The target is a DUF1828 domain-containing protein.

Target sequence: MKTLNGKHGKLEKRRIWDVNKDMAKEIRFFASVLSCYTENDVLTIGIGNDPILPDRYLIISRFDDGEIDDSIGIQTYISEIEVANAIENIVLKKNSFTIDIKKKKENEVCARKIIINFDNIDTNLLVKYINEIFLNSSVKVIINI

Starting antibody Fv, numbered sequentially along each chain: VH: QVQLQESGPGLVKPSETLSLTCTVSGFSISDYFWHWVRQAPGKGLEWLGVIFEDGNTFYNTPFTSRLTISVDTSKNQFSLKLSSVTAADTAVYYCARGAGGQIDHWGQGTLVTVSS VL: EIVLTQSPDFQSVTPKEKVTITCRASQSVKSSLHWYQQKPDQSPKLLIKHANQLESGIPSRFSGSGSGTDFTLTINSLEAEDAATYYCQQHYDLPWTFGQGTKLEIK

This is the structural model for those sequences.
Amino acid sequence: MKTLNGKHGKLEKRRIWDVNKDMAKEIRFFASVLSCYTENDVLTIGIGNDPILPDRYLIISRFDDGEIDDSIGIQTYISEIEVANAIENIVLKKNSFTIDIKKKKENEVCARKIIINFDNIDTNLLVKYINEIFLNSSVKVIINI
Amino acid sequence: QVQLQESGPGLVKPSETLSLTCTVSGFSISDYFWHWVRQAPGKGLEWLGVIFEDGNTFYNTPFTSRLTISVDTSKNQFSLKLSSVTAADTAVYYCARGAGGQIDHWGQGTLVTVSS
Amino acid sequence: EIVLTQSPDFQSVTPKEKVTITCRASQSVKSSLHWYQQKPDQSPKLLIKHANQLESGIPSRFSGSGSGTDFTLTINSLEAEDAATYYCQQHYDLPWTFGQGTKLEIK
Repeated sequence: MKTLNGKHGKLEKRRIWDVNKDMAKEIRFFASVLSCYTENDVLTIGIGNDPILPDRYLIISRFDDGEIDDSIGIQTYISEIEVANAIENIVLKKNSFTIDIKKKKENEVCARKIIINFDNIDTNLLVKYINEIFLNSSVKVIINI
Repeated sequence: QVQLQESGPGLVKPSETLSLTCTVSGFSISDYFWHWVRQAPGKGLEWLGVIFEDGNTFYNTPFTSRLTISVDTSKNQFSLKLSSVTAADTAVYYCARGAGGQIDHWGQGTLVTVSS
Repeated sequence: EIVLTQSPDFQSVTPKEKVTITCRASQSVKSSLHWYQQKPDQSPKLLIKHANQLESGIPSRFSGSGSGTDFTLTINSLEAEDAATYYCQQHYDLPWTFGQGTKLEIK
């Protein structure tokens, strides 16, 4: 069981069937909860569909060690595994947060694009954590709010 | 102030295509996603489909072969086309704005009658 | 498809009383449940979003509770203007669905 306030999760295997797949995978979910926190110098953004037991969620974290891009991880309810250096760019709009995943990481993340729709979350807090997590990284950040 | 206004013919013949347009004012249509919902006389609300802010669509199961929702960003409008209509399609049709999964703004609705 | 069943279908109510309307989902929708008010000959209006969040401009006598499968809309001290049909709606899984509605009339 995972919560938006925790960064720990049970490791689990993800499988992409080897059917002839010629389209990029897109994940869309709706969020009602934002949790941004810093614990032991790890910056975390959690976005999910329930305050207690989310089953649709995204977690982005930054560890303060090693190479900057390798210190930025992403996990979703589908991959359930944190994947480092997977984010190509992000776009934050008034009611959406879009994450584009690097092509070479798509199988580990189980997505090429993640779209989160929301309303009435603490946008200022989210912007603060986006700016801090991606500071000096190669990730393109666009904030249009 | 966000405003949604449905327009289109109030009478459509059976087997023809029902066509409605929703004109949006107060916000850019590309910032949100948009619904069509209908209500048969004396009945409850029936969700028809959505067009998301990125242009992707999803149609309710009974309508997947008959329904098209599209956007014209230059006119700040989105539209509904429902083909092969019958008397069962007689209803008040609402256009609506979606954010965060809920519908936070509704048009005034327009009655469409399917009759020979 | 997720079925939402409201109770009661109809209720005749007296002003200033507390009114409770329920919505039961056929499977868990977490907190992805919303409430709408539709007055006669009007469009629906959003009252409560995400189970318990009051929409801006809605009087504080309205509240929502619940999570998972069982949800409640409460009107604490009913006013005459609250005579309307109330709908729940889920957005947990596509297609989005509405409950069948609960009609409140003033005695």

Nothing here is measured in a lab: the structures and the effect of each replacement are computed predictions.

## Step 1: Light-chain Ser32

Changing light-chain serine 32 to tyrosine reduces predicted binding. The serine, in CDR-L1, has no steady contact. The tyrosine rests against target Asn120 and hydrogen-bonds to its backbone, but the antibody sits differently, suggesting that the ring does not fit the original arrangement. The starting design remains the current lead.

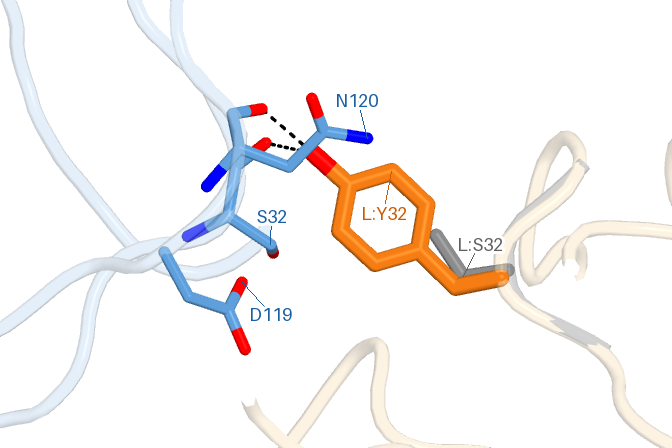
Light-chain serine 32 (gray) to tyrosine (orange) near target Ser32, Asp119 and Asn120 (blue), with the old binder laid onto the new pose. These views use one predicted model apiece and draw its polar contacts as dashes; the description keeps to bonds found in a majority of the models.

## Step 2: Heavy-chain Asp54

Heavy-chain aspartate 54 to tryptophan looks like a large setback in the prediction. This CDR-H2 aspartate forms a salt bridge with target Arg28, despite lying near the negative target Glu26. Tryptophan removes the charge and adds bulk, but the variant cannot be placed reliably, so its contacts are unknown.

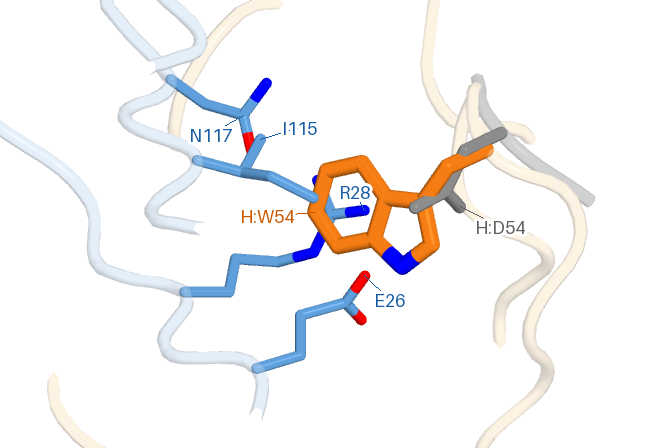
Heavy-chain aspartate 54 to tryptophan, laid onto the earlier pose, near target Glu26 and Arg28.

## Step 3: Heavy-chain Asn56

Heavy-chain asparagine 56 to lysine seems to help predicted binding. The CDR-H2 asparagine hydrogen-bonds to target Glu26, whereas lysine lies against that glutamate and forms a salt bridge. Pairing opposite charges probably explains the gain, and this variant becomes the current lead.

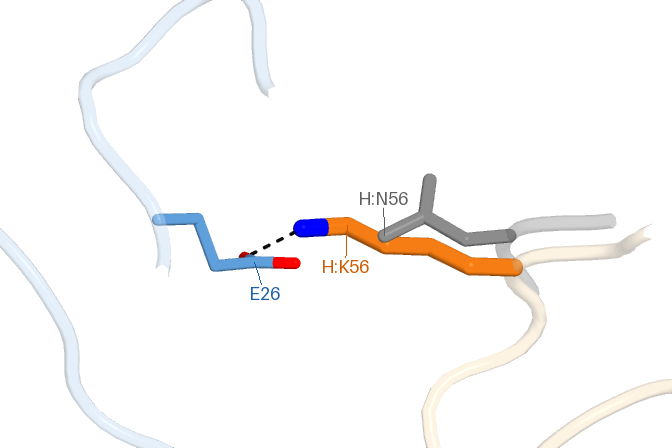
Heavy-chain asparagine 56 to lysine beside target Glu26.

## Step 4: Heavy-chain Gly101

If we change heavy-chain glycine 101 to phenylalanine, recognition is expected to deteriorate sharply. The CDR-H3 glycine only grazes target Phe30, while the ring presses against target Phe30, Ala31, Ser32, Phe118 and Asp119. However, heavy-chain Phe33 and light-chain His91 both lose their packing against target Phe30, so the added bulk may displace its neighbors. Glycine stays.

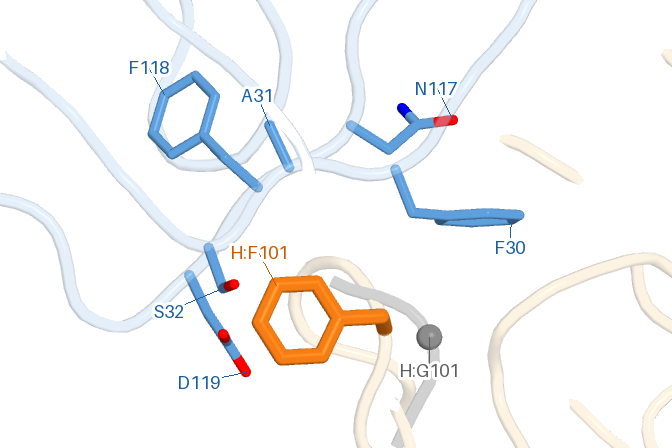
Heavy-chain glycine 101 to phenylalanine among target Phe30, Ser32, Phe118 and Asp119.

## Step 5: Heavy-chain Glu53

The heavy-chain glutamate 53 to aspartate variant shows improved predicted binding. The CDR-H2 glutamate has a salt bridge to target Arg28 and a hydrogen bond to target Asn117. Aspartate instead hydrogen-bonds to target Ser96 and, through its backbone, to target Lys93, while heavy-chain Asp31 and Phe33 gain contacts with target Asn95. The shorter side chain may let both loops settle better, outweighing the lost bridge. This is now the current lead.

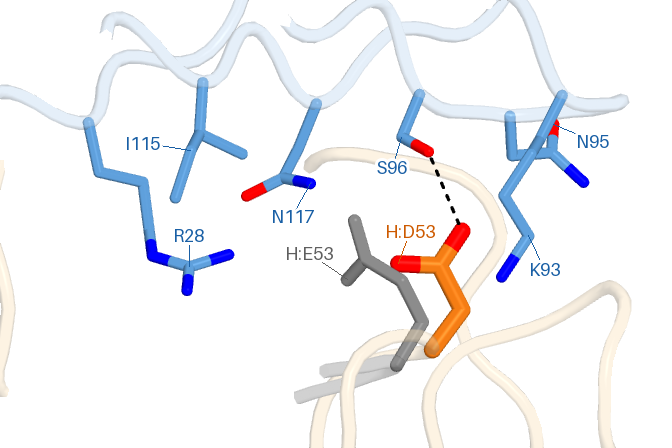
Heavy-chain glutamate 53 to aspartate with target Arg28, Lys93, Ser96 and Asn117.

## Step 6: Heavy-chain Lys56

Heavy-chain lysine 56 to histidine looks like a loss for predicted binding. In the current lead, lysine pairs with target Glu26, although the positive target Arg28 is close. Histidine, shorter and mostly neutral, scarcely reaches either. The missing salt bridge is the likely cost.

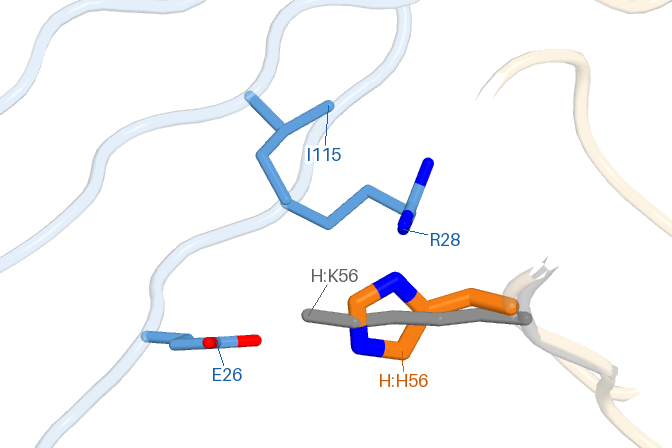
Heavy-chain lysine 56 to histidine near target Glu26 and Arg28.

## Step 7: Heavy-chain Asp53

Heavy-chain aspartate 53 to tryptophan seems to hurt modelled binding badly. Hydrogen bonds to target Lys93 and Ser96 give way to packing against that serine and a hydrogen bond to target Asn117. Neighboring CDR-H1 also loses contacts with target Lys94 and Asn95, which fits the idea that this position needs a short side chain.

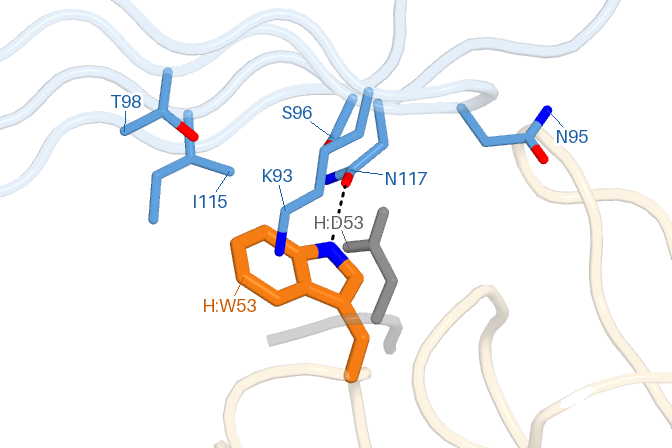
Heavy-chain aspartate 53 to tryptophan among target Lys93, Asn95, Ser96 and Asn117.

## Step 8: Light-chain Asp93

With light-chain aspartate 93 to glutamate, recognition is predicted to continue about unaltered. The CDR-L3 aspartate forms a salt bridge with target Arg56, while the longer glutamate finds no lasting partner. That bridge apparently contributes little, and the current lead stands.

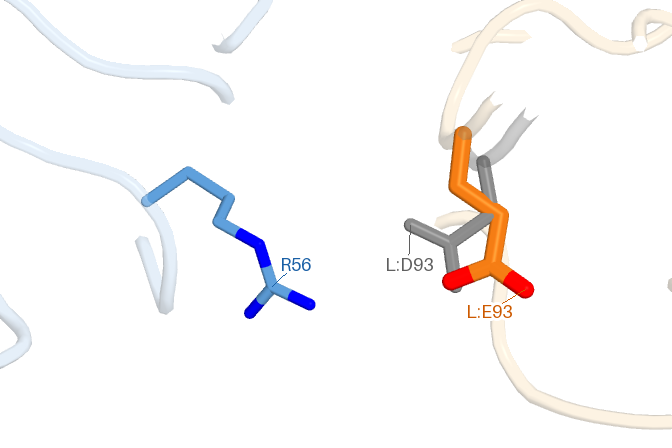
Light-chain aspartate 93 to glutamate near target Arg56.

## Step 9: Heavy-chain Asp54

The heavy-chain aspartate 54 to glutamine variant shows greatly reduced predicted binding. Neutral glutamine loses the salt bridge to target Arg28 and holds nothing in its place, and CDR-H1 contacts with target Lys94 and Asn95 disappear too. Since glutamine and tryptophan both fare poorly despite their different shapes, the negative charge probably matters.

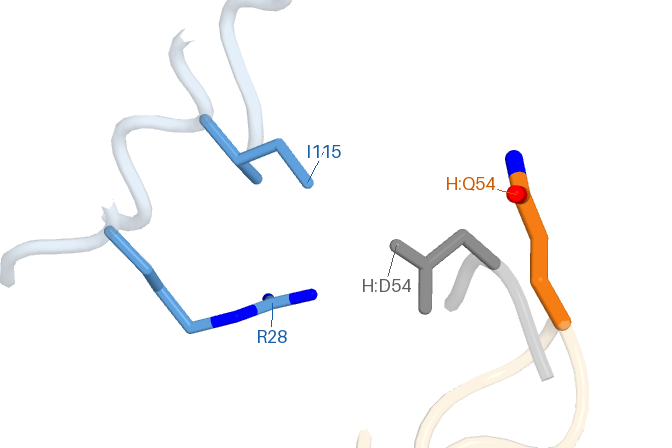
Heavy-chain aspartate 54 to glutamine near target Arg28 and Ile115.

## Step 10: Light-chain Tyr92

Frankly, light-chain tyrosine 92 to glutamate looks much worse in the prediction. The CDR-L3 tyrosine lies against target Asp55 and Arg56, hydrogen-bonding to the first and, through its backbone, to the second. Glutamate gives up these contacts and puts a negative charge beside target Asp55, where repulsion likely adds to the loss.

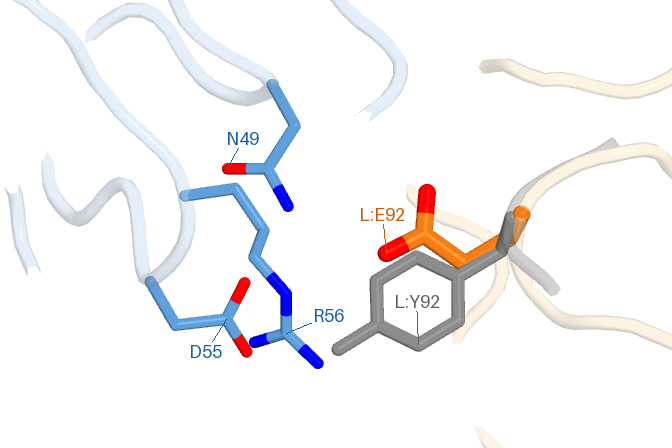
Light-chain tyrosine 92 to glutamate beside target Asp55 and Arg56.

## Step 11: Heavy-chain Ser30

Heavy-chain serine 30 to glutamate seems not to matter for predicted binding. Either residue at this CDR-H1 position merely brushes target Lys93, so the new charge yields no salt bridge. Serine stays.

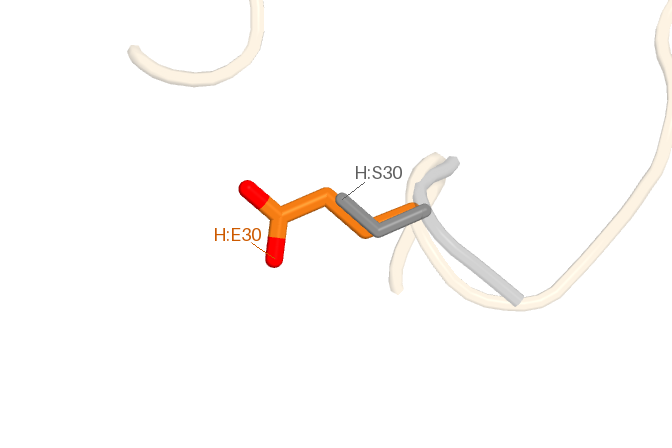
Heavy-chain serine 30 to glutamate, with no target residue close enough to draw.

## Step 12: Heavy-chain Gly100

Should we change heavy-chain glycine 100 to asparagine, recognition is expected to stay much the same. The CDR-H3 glycine hardly meets the target. Asparagine hydrogen-bonds to target Asp119 and the backbones of target Ala31 and Asn117, and leans on target Phe118. Meanwhile, CDR-H1 loses contacts with target Asn95, and light-chain Ser31 loses a hydrogen bond to target Asp50. Gains and losses may cancel, and the replacement is not kept.

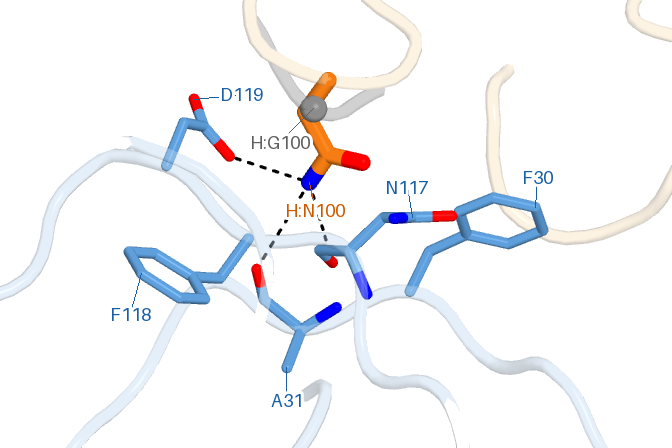
Heavy-chain glycine 100 to asparagine among target Ala31, Asn117, Phe118 and Asp119.

## Step 13: Heavy-chain Lys56

Returning heavy-chain lysine 56 to asparagine reduces computed binding. The salt bridge to target Glu26 disappears, and asparagine now only skims target Arg28. Together with the histidine result, this argues for a long, positive side chain here.

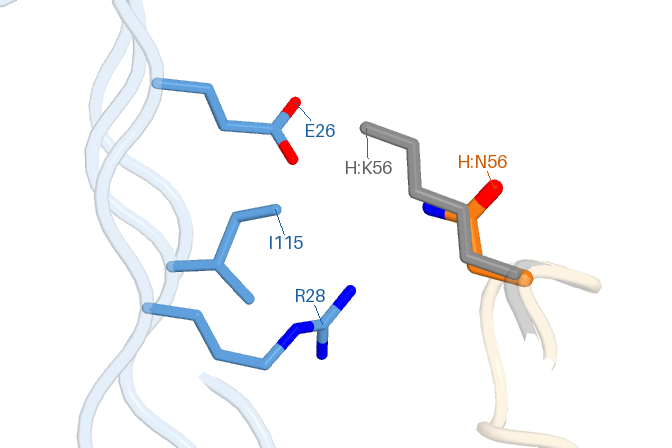
Heavy-chain lysine 56 to asparagine near target Glu26 and Arg28.

## Step 14: Light-chain His91

Light-chain histidine 91 to phenylalanine looks like an improvement in predicted binding. The CDR-L3 histidine sits against target Phe30, which the less polar phenylalanine touches only lightly. Light-chain His50 gains a hydrogen bond to target Ser32, but the contacts do not clearly explain the result. The variant becomes the current lead.

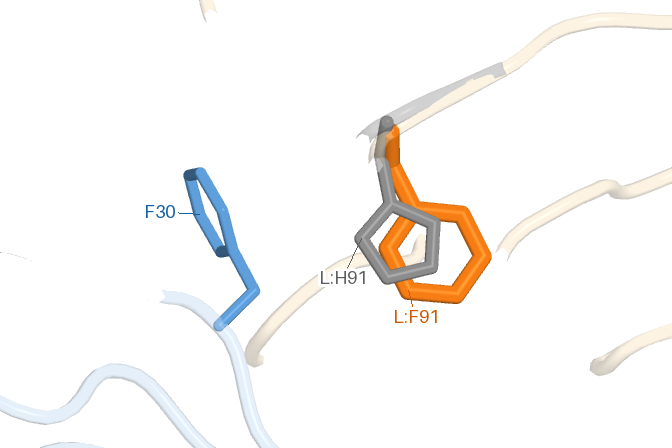
Light-chain histidine 91 to phenylalanine beside target Phe30.

## Step 15: Heavy-chain Ala99

Heavy-chain alanine 99 to serine seems to make little difference to predicted binding. Both small residues, in CDR-H3, make only glancing contact with target Asn95, Phe118 and Asp119, and the added hydroxyl finds no hydrogen bond to the target. Alanine stays.

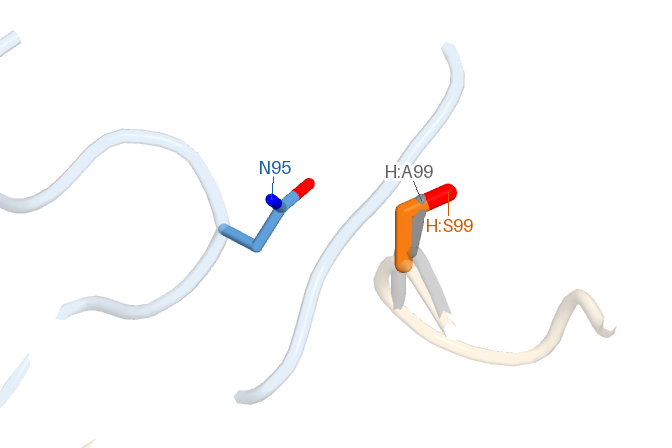
Heavy-chain alanine 99 to serine near target Asn95.

## What this target wants

The best design carries heavy-chain asparagine 56 to lysine, heavy-chain glutamate 53 to aspartate and light-chain histidine 91 to phenylalanine. It is predicted to bind far better than the start, with a confidently modelled interface.

Final sequence: VH: QVQLQESGPGLVKPSETLSLTCTVSGFSISDYFWHWVRQAPGKGLEWLGVIFDDGKTFYNTPFTSRLTISVDTSKNQFSLKLSSVTAADTAVYYCARGAGGQIDHWGQGTLVTVSS VL: EIVLTQSPDFQSVTPKEKVTITCRASQSVKSSLHWYQQKPDQSPKLLIKHANQLESGIPSRFSGSGSGTDFTLTINSLEAEDAATYYCQQFYDLPWTFGQGTKLEIK

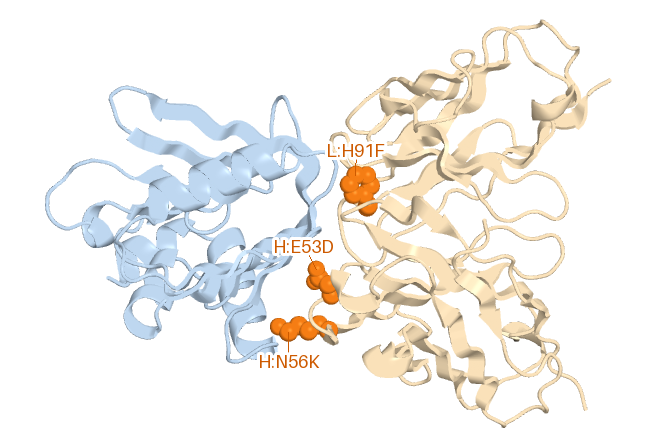
The final complex, with the target pale blue, the binder pale orange and side chains that differ from the start as orange spheres.

The predictions favor matched charges and careful sizing in heavy-chain CDR-H2: a negative Asp54 for target Arg28, a long, positive Lys56 for target Glu26, and a short, hydrogen-bonding Asp53 near target Ser96. On the light chain, they favor the ring and hydroxyl of Tyr92 against target Asp55 and Arg56, and phenylalanine over histidine at position 91.

Other modelled contacts go untested by replacement. Heavy-chain Phe52 and light-chain Leu94 and Trp96 give target Phe30 hydrophobic partners, CDR-H1 meets target Lys94 and Asn95, and heavy-chain Gln102 and light-chain His50 hydrogen-bond to target Asp119.

The predictions disfavor large rings at heavy-chain positions 53, 54 and 101 and light-chain position 32, losing the charge at heavy-chain position 54 or 56, and placing an acid at light-chain position 92. Added contacts alone are no reason to expect tighter binding, especially when they come at the expense of existing ones.